The target is Sigma-24 from Marinilabiliaceae, a bacterial sigma factor, of which this sequence may be a single domain. Its site is mostly helical, with a hydrophobic patch bordered by charged side chains.

Target sequence: MKTLDQSKKSDEELMLAYYAGDNNSVELLYNRYYLKVFNKCLSFVKNADDAFDLTQDIFMKAFTKKNAFKGHSKFSTWLYAISFNHCVTMQKKQLKSKTEPFELMTFYYADDNDLFTLEEQKEREEQELKLYKALDEIPEQDKKLLELKYHNNYSVQDIQTELKISKSAIKMRLMRARQKVGKYYYSAI

Starting binder, 67 residues in four helices: MRYSREFTEKLLHFIIIENAGPEERARIVFRFSRRFPGDDEDQEDLEDIEAAADPESPEIYADLRAR

Here is the predicted structure of the unmutated complex.
Amino acid sequence: MKTLDQSKKSDEELMLAYYAGDNNSVELLYNRYYLKVFNKCLSFVKNADDAFDLTQDIFMKAFTKKNAFKGHSKFSTWLYAISFNHCVTMQKKQLKSKTEPFELMTFYYADDNDLFTLEEQKEREEQELKLYKALDEIPEQDKKLLELKYHNNYSVQDIQTELKISKSAIKMRLMRARQKVGKYYYSAI
Amino acid sequence: MRYSREFTEKLLHFIIIENAGPEERARIVFRFSRRFPGDDEDQEDLEDIEAAADPESPEIYADLRAR
């Protein structure tokens, strides 16, 4: 069996070790992701000193908040979410550095990271209606497959067991079914 | 409603992600990860979408040129 690189552990294994009391494992995760997080922050602020400060804040949020990473997603996906949320919040504070307008402070005050204004809620409802129209345009067997996967929460393995189709064929048909829905969704006027 | 809100939200996120440019895709992947955490199959699908959108993977697509 080939040995892993010098770190020898997956991101998820390191986070499990950290929660089990191994404080050294977070240093490895910091080293793996420092440049990625820093470059993301730099894209928001265009200043290296500010990007460094944001990066430090992000890693503190990621590693000091208990029960934050539950292991249900890739660590990288979770860390990216924290990074984006923090950078957006700080960018809004920089934009409103002095006195804030008295009206419409909901989007500025996004401490729970909610981006849904009243206008965005209306857009979501319109998007949902377009999605329903697009679903009615695709072949029934493609629609059923999307329903099994996303409405009934079947795994690819569950679908394989029920329909007796290989996993690769199911993933390909799901991808093509989503592409067909997307074609109609974006062509609707 | 014939479909659950979770169904339409998840499917819509994937459709938008598949058709977005890189900057918009990053924002929508972020929202998806907050809304639907912890599903390894979803993460695999997001990674497949990212790989398919990357023109710098020509070796993977070399066999597809014969279509």
């Amino acid at each position: 069996m080939k040995t892993l690189d010098q770190s020898k552990k997956s991101d998820e294994e390191l986070m499990l070790a950290y929660y089990a009391g191994d404080n050294n494992s977070v240093e490895l995760l910091y080293n793996r992701y420092y440049l990625k997080v820093f470059n993301k922050c730099l894209s928001f602020v265009k200043n290296a000193d500010d990007a460094f400060d944001l990066t430090q804040d992000i890693f503190m949020k990621a590693f000091t908040k208990k029960n934050a990473f539950k292991g249900h997603s890739k660590f990288s996906t979770w860390l990216y979410a924290i990074s984006f949320n923090h950078c957006v919040t700080m960018q809004k504070k920089q934009l409103k550095s002095k006195t804030e307008p008295f009206e419409l402070m909901t989007f500025y005050y996004a401490d729970d990271n909610d981006l849904f204004t009243l206008e965005e809620q209306k857009e979501r409802e319109e998007q949902e209606l377009k999605l329903y129209k697009a679903l009615d345009e695709i072949p029934e067997q493609d629609k059923k497959l999307l329903e099994l996967k996303y409405h009934n929460n079947y795994s690819v393995q569950d679908i394989q067991t029920e329909l007796k189709i290989s996993k690769s064929a199911i993933k390909m048909r799901l991808m093509r079914a989503r592409q067909k829905v997307g074609k109609y969704y974006y062509s609707a006027i | 409603m014939r479909y659950s809100r979770e169904f339409t939200e998840k499917l819509l996120h994937f459709i938008i992600i598949e058709n977005a440019g890189p900057e918009e895709r990053a924002r929508i992947v972020f929202r998806f990860s907050r809304r639907f955490p912890g599903d390894d199959e979803d993460q695999e699908d997001l990674e497949d979408i990212e790989a398919a959108a990357d023109p710098e993977s020509p070796e993977i697509y070399a066999d597809l040129r014969a279509r």

All structures and binding changes here come from a model's predictions, not from measurements.

At the start, binder helix 1 lies against target L131, L135, Y150 and Y185, helix 2 meets target Y80 and A81, and helix 3 forms salt bridges with target K149 and K171. Each round makes two substitutions in the binder and compares the result with the parent sequence, the best design so far.

## Round 1

Q: In helix 1, L11 nestles among target L131, L135, L146, Y150 and R178, while R34 in helix 2 grazes target D112. What do L11->Q and R34->L do?

A: Predicted affinity is much lower, and the parent stays. The model cannot place this binder reliably. A polar amide in a hydrophobic pocket is the likely cause, though R34->L may contribute.

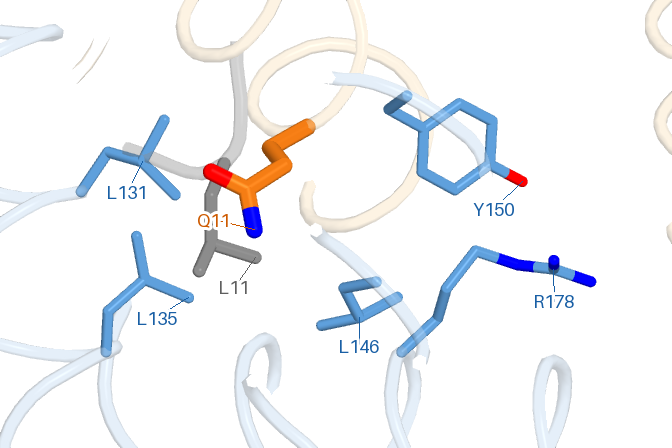
L11->Q beside target L131, L135, L146, Y150 and R178, with the old side chain gray, the new one orange and target residues blue. Throughout, dashed lines are the polar contacts of just the one model drawn; the discussion ignores those that don't recur across predictions.

## Round 2

Q: E18 in helix 1 forms a salt bridge with target R178, and R34 brushes target D112. How do E18->S and R34->K fare?

A: The pair is predicted to diminish binding and is dropped. S18 has no lasting contact, K34 skims target D111, and in a shifted pose binder T8 leaves target E128. Since lysine keeps the positive charge, the lost salt bridge seems the likelier cost.

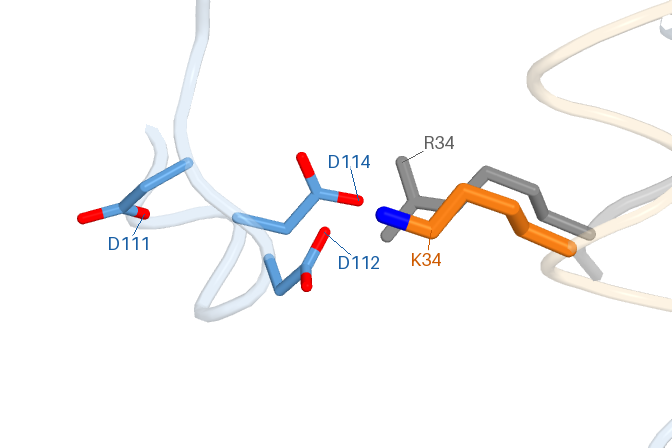
R34->K near target D111, D112 and D114, with the old binder overlaid on the new pose.

## Round 3

Q: P58 in helix 4 has no regular target partner, and the terminal R67 lies near the like-charged target R176. What follows from P58->V and R67->Q?

A: The predicted effect is positive, and both substitutions enter the parent sequence. Neither new residue holds a target contact, but the binder shifts: I15 reaches target Y186 and E44 pairs with target K149. Relieved repulsion or a change in helix 4 could be responsible; the contacts do not settle it.

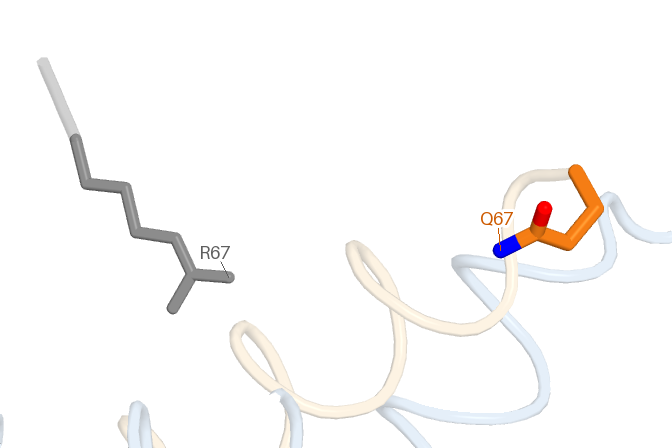
R67->Q, with the old binder overlaid on the new pose and no target residue near enough to draw.

## Round 4

Q: Neither F30 in helix 2 nor D63 in helix 4 now contacts the target consistently. What comes of F30->Y with D63->R?

A: Together they are predicted to be very harmful, so neither is kept. No reliable pose emerges, and the contacts offer no explanation.

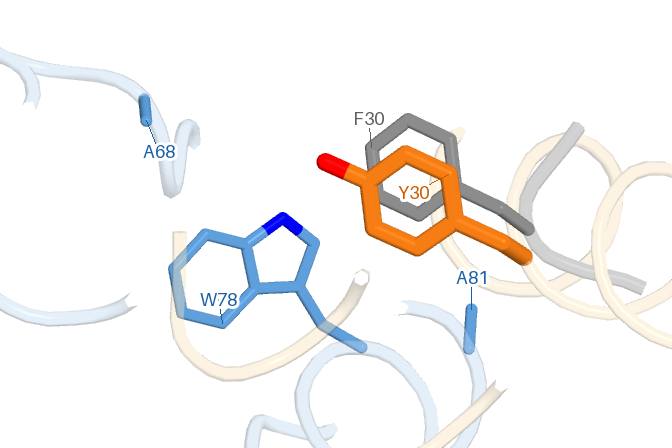
F30->Y near target A68, W78 and A81, with the variant overlaid on the earlier pose.

## Round 5

Q: R27, like its helix 2 neighbor F30, has no stable target contact. What about R27->E with F30->Y?

A: Predicted affinity is higher, and this becomes the parent sequence. The pose adjusts, and both E27 and Y30 rest against target F84. This added foothold for helix 2 plausibly explains the gain. F30->Y also appeared in round 4, so its effect cannot be read apart from its partner's.

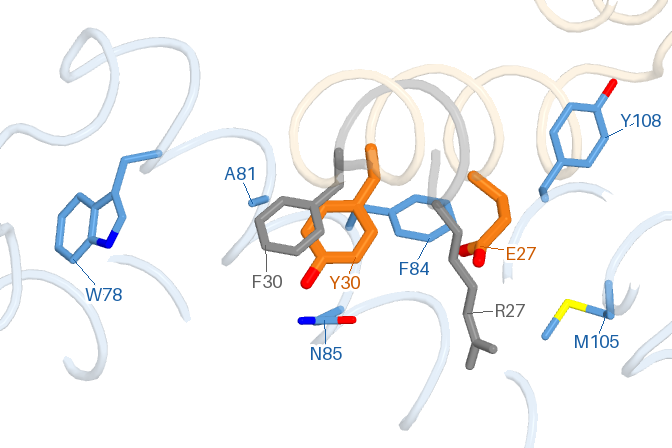
R27->E and F30->Y near target W78, A81, F84 and Y108.

## Round 6

Q: T8 in helix 1 sits against target L131, and D63 has no target partner. How does the binder take T8->D and D63->R?

A: The predicted effect is strongly negative, and the parent stands. The binder adopts a different pose, with D8 just reaching target Y150 and H151 and R63 still unengaged. A carboxylate is probably a poor neighbor for the target's leucine.

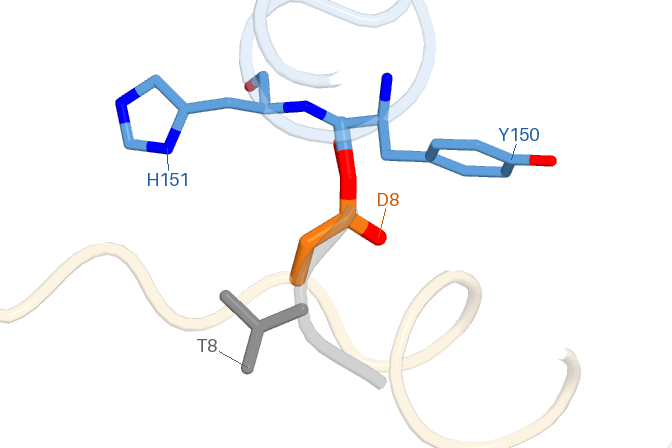
T8->D near target Y150 and H151, with the old binder overlaid on the new pose.

## Round 7

Q: S4 in the opening loop grazes target H151, and K10 in helix 1 lies along target Y150. What do S4->D and K10->R bring?

A: They are predicted to diminish binding sharply and are set aside. D4 still grazes H151, while R10 keeps Y150 and adds a hydrogen bond to target N153. However, binder I15 slips off target G182, Y185 and Y186, a loss that may outweigh the new bond.

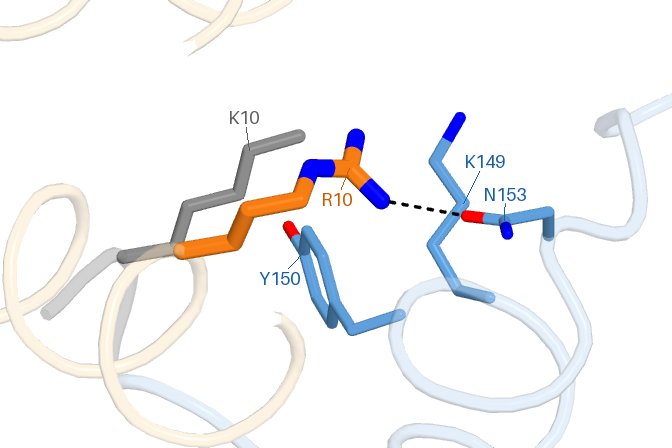
K10->R beside target K149, Y150 and N153.

## Round 8

Q: E9 in helix 1 lightly contacts target A110 and R124, and D63 has no partner. What is the effect of E9->D with D63->R?

A: The pair is predicted to be harmless, with no clear gain, so the parent remains. The pose shifts, D9 skims target F107, and R63 stays unengaged. Both positions appear peripheral. That D63->R is tolerated here points toward T8->D as the trouble in round 6.

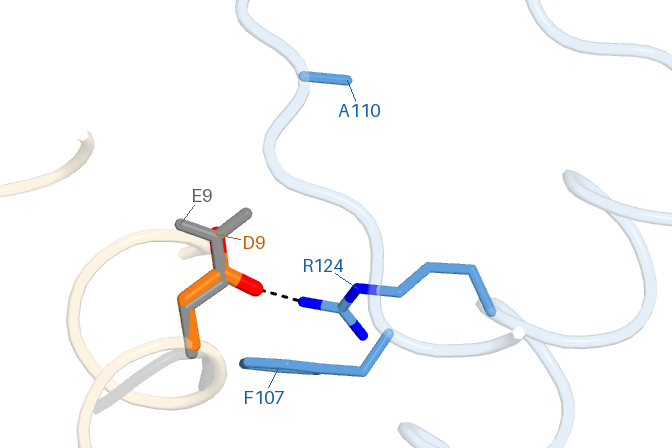
E9->D near target F107, A110 and R124.

## Round 9

Q: T8 rests on target L131, while I60 in helix 4 keeps no target contact. How do T8->I and I60->P turn out?

A: Predicted affinity is far lower, and both are discarded. I8 spreads across target E128, L131 and Y132, but binder I15 loses target Y186 and binder E44 loses its salt bridge to target K149. P60 touches nothing consistently. Proline may disrupt helix 4, or the larger isoleucine may displace helix 1.

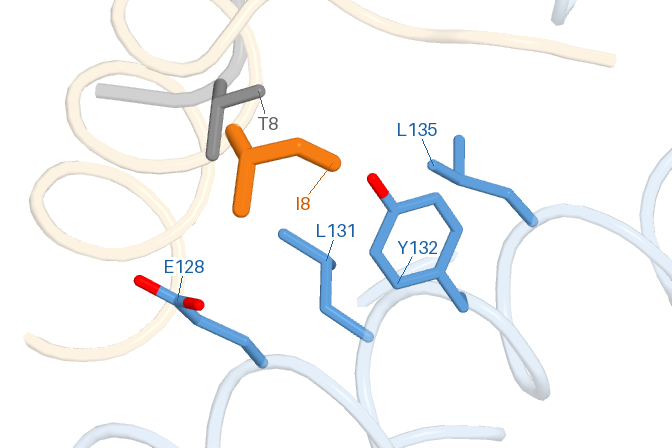
T8->I among target E128, L131, Y132 and L135.

## Round 10

Q: K10 lies along target Y150, and E24 in helix 2 has no settled contact. What happens with K10->R and E24->K?

A: The predicted effect is heavily negative; the parent is unchanged. R10 again keeps Y150 and bonds to target N153, but also approaches the positive target K149. K24 finds no partner, and binder I15 leaves target Y186. Both variants carrying R10 fare poorly, which casts suspicion on arginine without isolating it.

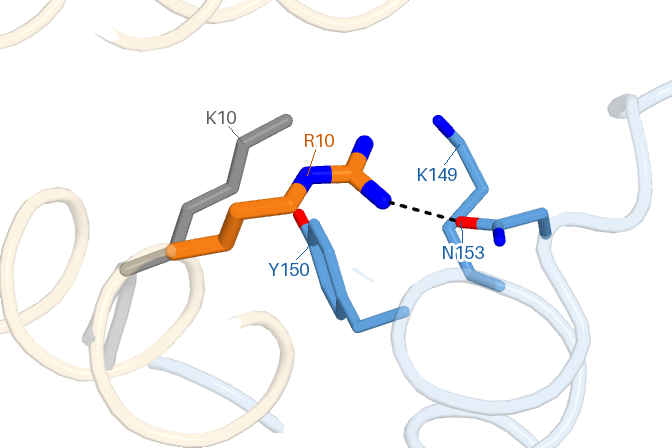
K10->R next to target K149, Y150 and N153.

## Round 11

Q: S4 brushes target H151, and the terminal Q67 has no target partner. Where do S4->P and Q67->R lead?

A: Predicted affinity is about the same, and the parent is retained. P4 settles against H151, and the loop seems to accommodate its ring. R67 makes no lasting contact, so restoring it brings back no evident repulsion. This weakens the case that R67->Q alone drove round 3.

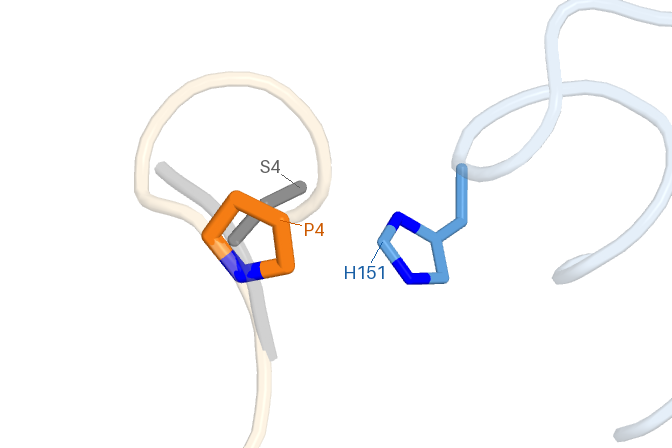
S4->P beside target H151.

## Round 12

Q: A26 in helix 2 just reaches target F84, and L46 in helix 3 has no regular target contact. What results from A26->P and L46->F?

A: This combination is predicted to be very harmful and is not kept. P26 presses on F84 and F46 stays unengaged, while binder I15 loses target Y185. Proline may distort helix 2, or the bulky phenylalanine may disturb the binder's own fold.

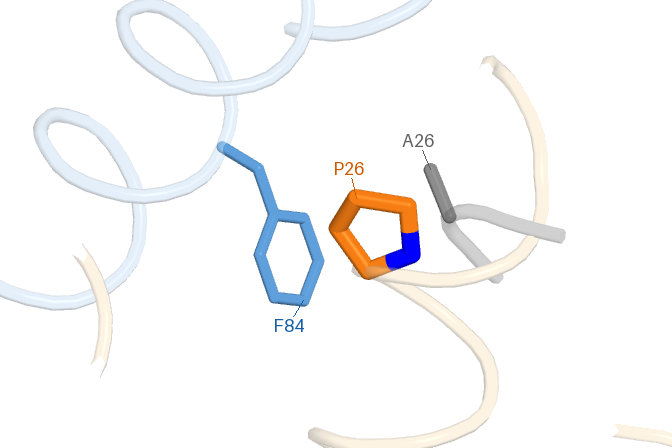
A26->P beside target F84, with the old binder overlaid on the new pose.

## Round 13

Q: In helix 3, E41 contacts target S155 and lies near the like-charged target D158, while Q43 has no partner. What do E41->P and Q43->Y change?

A: Predicted affinity is much lower, so the parent holds. Neither new residue engages the target, and binder E44 loses both its salt bridge to target K149 and its backbone hydrogen bond to target V156. Unseating helix 3 probably costs more than removing the repulsion saves.

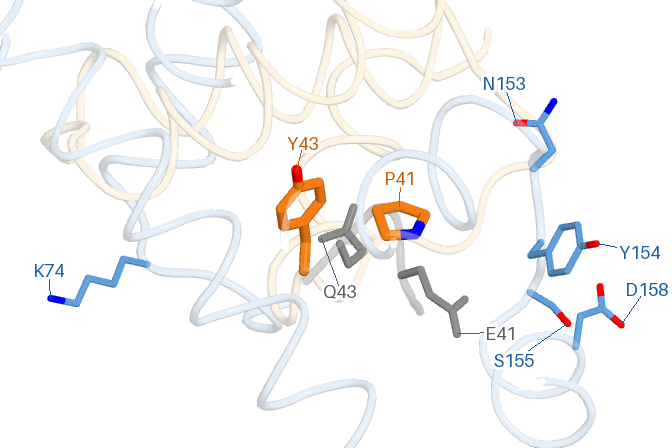
E41->P and Q43->Y near target N153, Y154, S155 and D158.

## Round 14

Q: Y3 in the opening loop lies against target Y132, L135 and E147, hydrogen-bonding to the last, and E18 now only grazes target Q179. How do Y3->L and E18->L perform?

A: They are predicted to diminish binding greatly and are dropped. L18 leans on target R178 and Q179, but L3 makes only a backbone hydrogen bond to Y132. Leucine lacks tyrosine's ring and hydroxyl, a plausible cause, although replacing E18 also accompanied a decline in round 2.

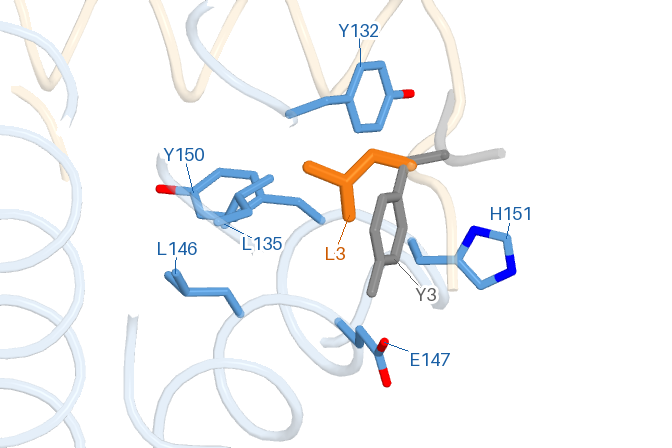
Y3->L near target Y132, L135 and E147, with the old binder overlaid on the new pose.

## Round 15

Q: I15 in helix 1 fits against target V181, G182, Y185 and Y186, and R31 in helix 2 skims target Y108. What follows I15->R and R31->W?

A: The predicted effect is severely negative, and the parent stays. The model finds no dependable placement. A long, charged arginine likely suits this hydrophobic hollow poorly, though the tryptophan may share the blame.

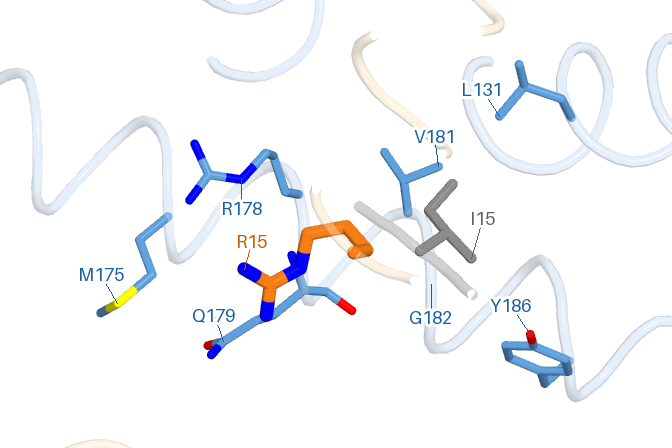
I15->R near target R178, V181, G182 and Y186, with the variant overlaid on the earlier pose.

## Round 16

Q: I15 occupies that same hollow, and A26 brushes target F84. What about I15->V with A26->Q?

A: Predicted affinity is lower, and neither is adopted. V15 retains only target V181, Q26 meets target F44, and binder E27 leaves F84. Valine is hydrophobic but shorter, and seems unable to reach the target tyrosines.

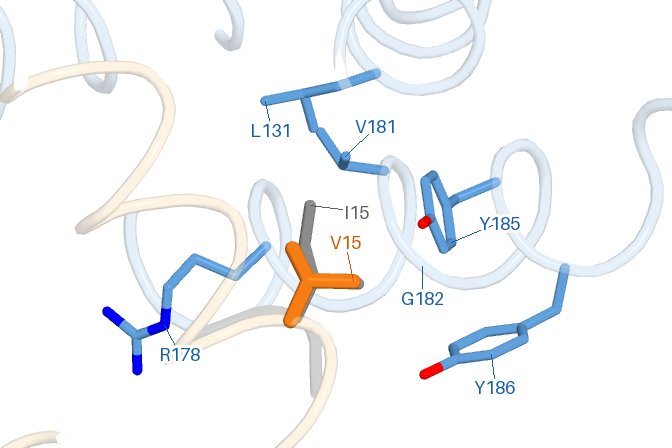
I15->V beside target V181, G182, Y185 and Y186.

## Round 17

Q: I15 spans target V181, G182, Y185 and Y186, while E24 has no partner. What do I15->T and E24->D do?

A: The pair is predicted to be highly harmful and is discarded. T15 holds only Y185, D24 remains unengaged, and binder L11 loses target Y150. Threonine is about valine's size but polar, which may explain the steeper fall, although the accompanying substitutions differ.

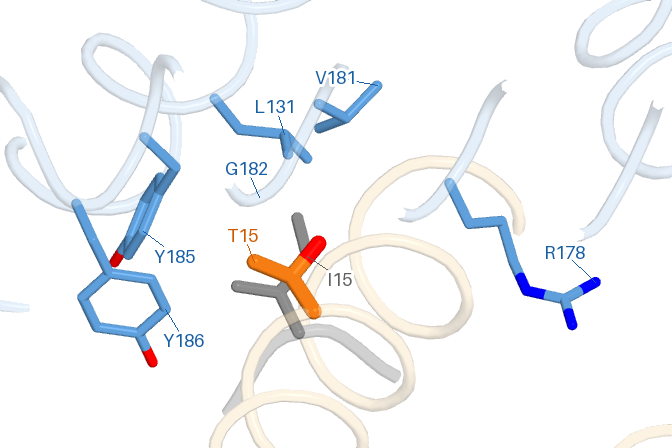
I15->T beside target V181, G182, Y185 and Y186.

## Round 18

Q: Neither E24 in helix 2 nor Q43 in helix 3 keeps a target contact. How do E24->M and Q43->S fare?

A: Predicted affinity is far lower, leaving the parent in place. M24 reaches target E100 and S43 has no partner, while binder Y30 leaves target F84 and binder E44 loses its bridge to target K149. The shifted pose may be the cost, but the contacts do not show which substitution causes it.

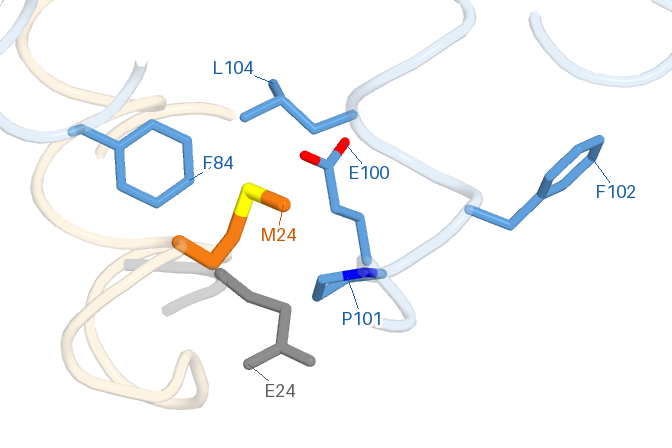
E24->M near target F84, E100, P101 and F102.

## What the target wants

The best design comes from round 5 and carries R27->E, F30->Y, P58->V and R67->Q. Its predicted affinity is far higher than the start's, and its interface is modelled with confidence.

Final sequence: MRYSREFTEKLLHFIIIENAGPEERAEIVYRFSRRFPGDDEDQEDLEDIEAAADPESVEIYADLRAQ

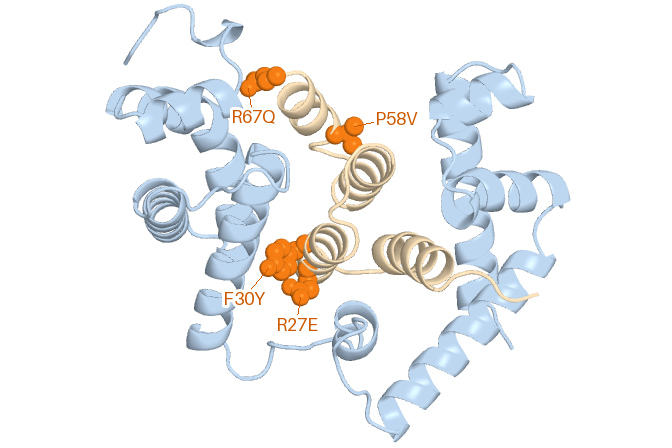
The final complex, target pale blue and binder pale orange, with side chains that differ from the start as orange spheres.

The predictions favor a hydrophobic face on binder helix 1. F7, L11, L12 and F14 cover target L131, L135, Y150 and Y185, and position 15 does best with isoleucine, large and nonpolar enough to span target V181 to Y186. Nearby, they favor tyrosine at binder position 3 for its ring and hydrogen bond to target E147, a small uncharged threonine at 8, and lysine at 10 along target Y150.

Elsewhere, the favored design rests binder E27 and Y30 on target F84. Its acidic helix 3 matches the target's lysines, with E44 and D45 pairing with K149 and D48 with K171.

The predictions argue against polar or shorter side chains in the hydrophobic patch, prolines introduced into helices, and new contacts gained while I15 or helix 3 slips. Replacing E18 or E24 also accompanies predicted losses, despite their slight or absent contacts in the final pose. Because substitutions always come in pairs, each single-position preference remains an inference.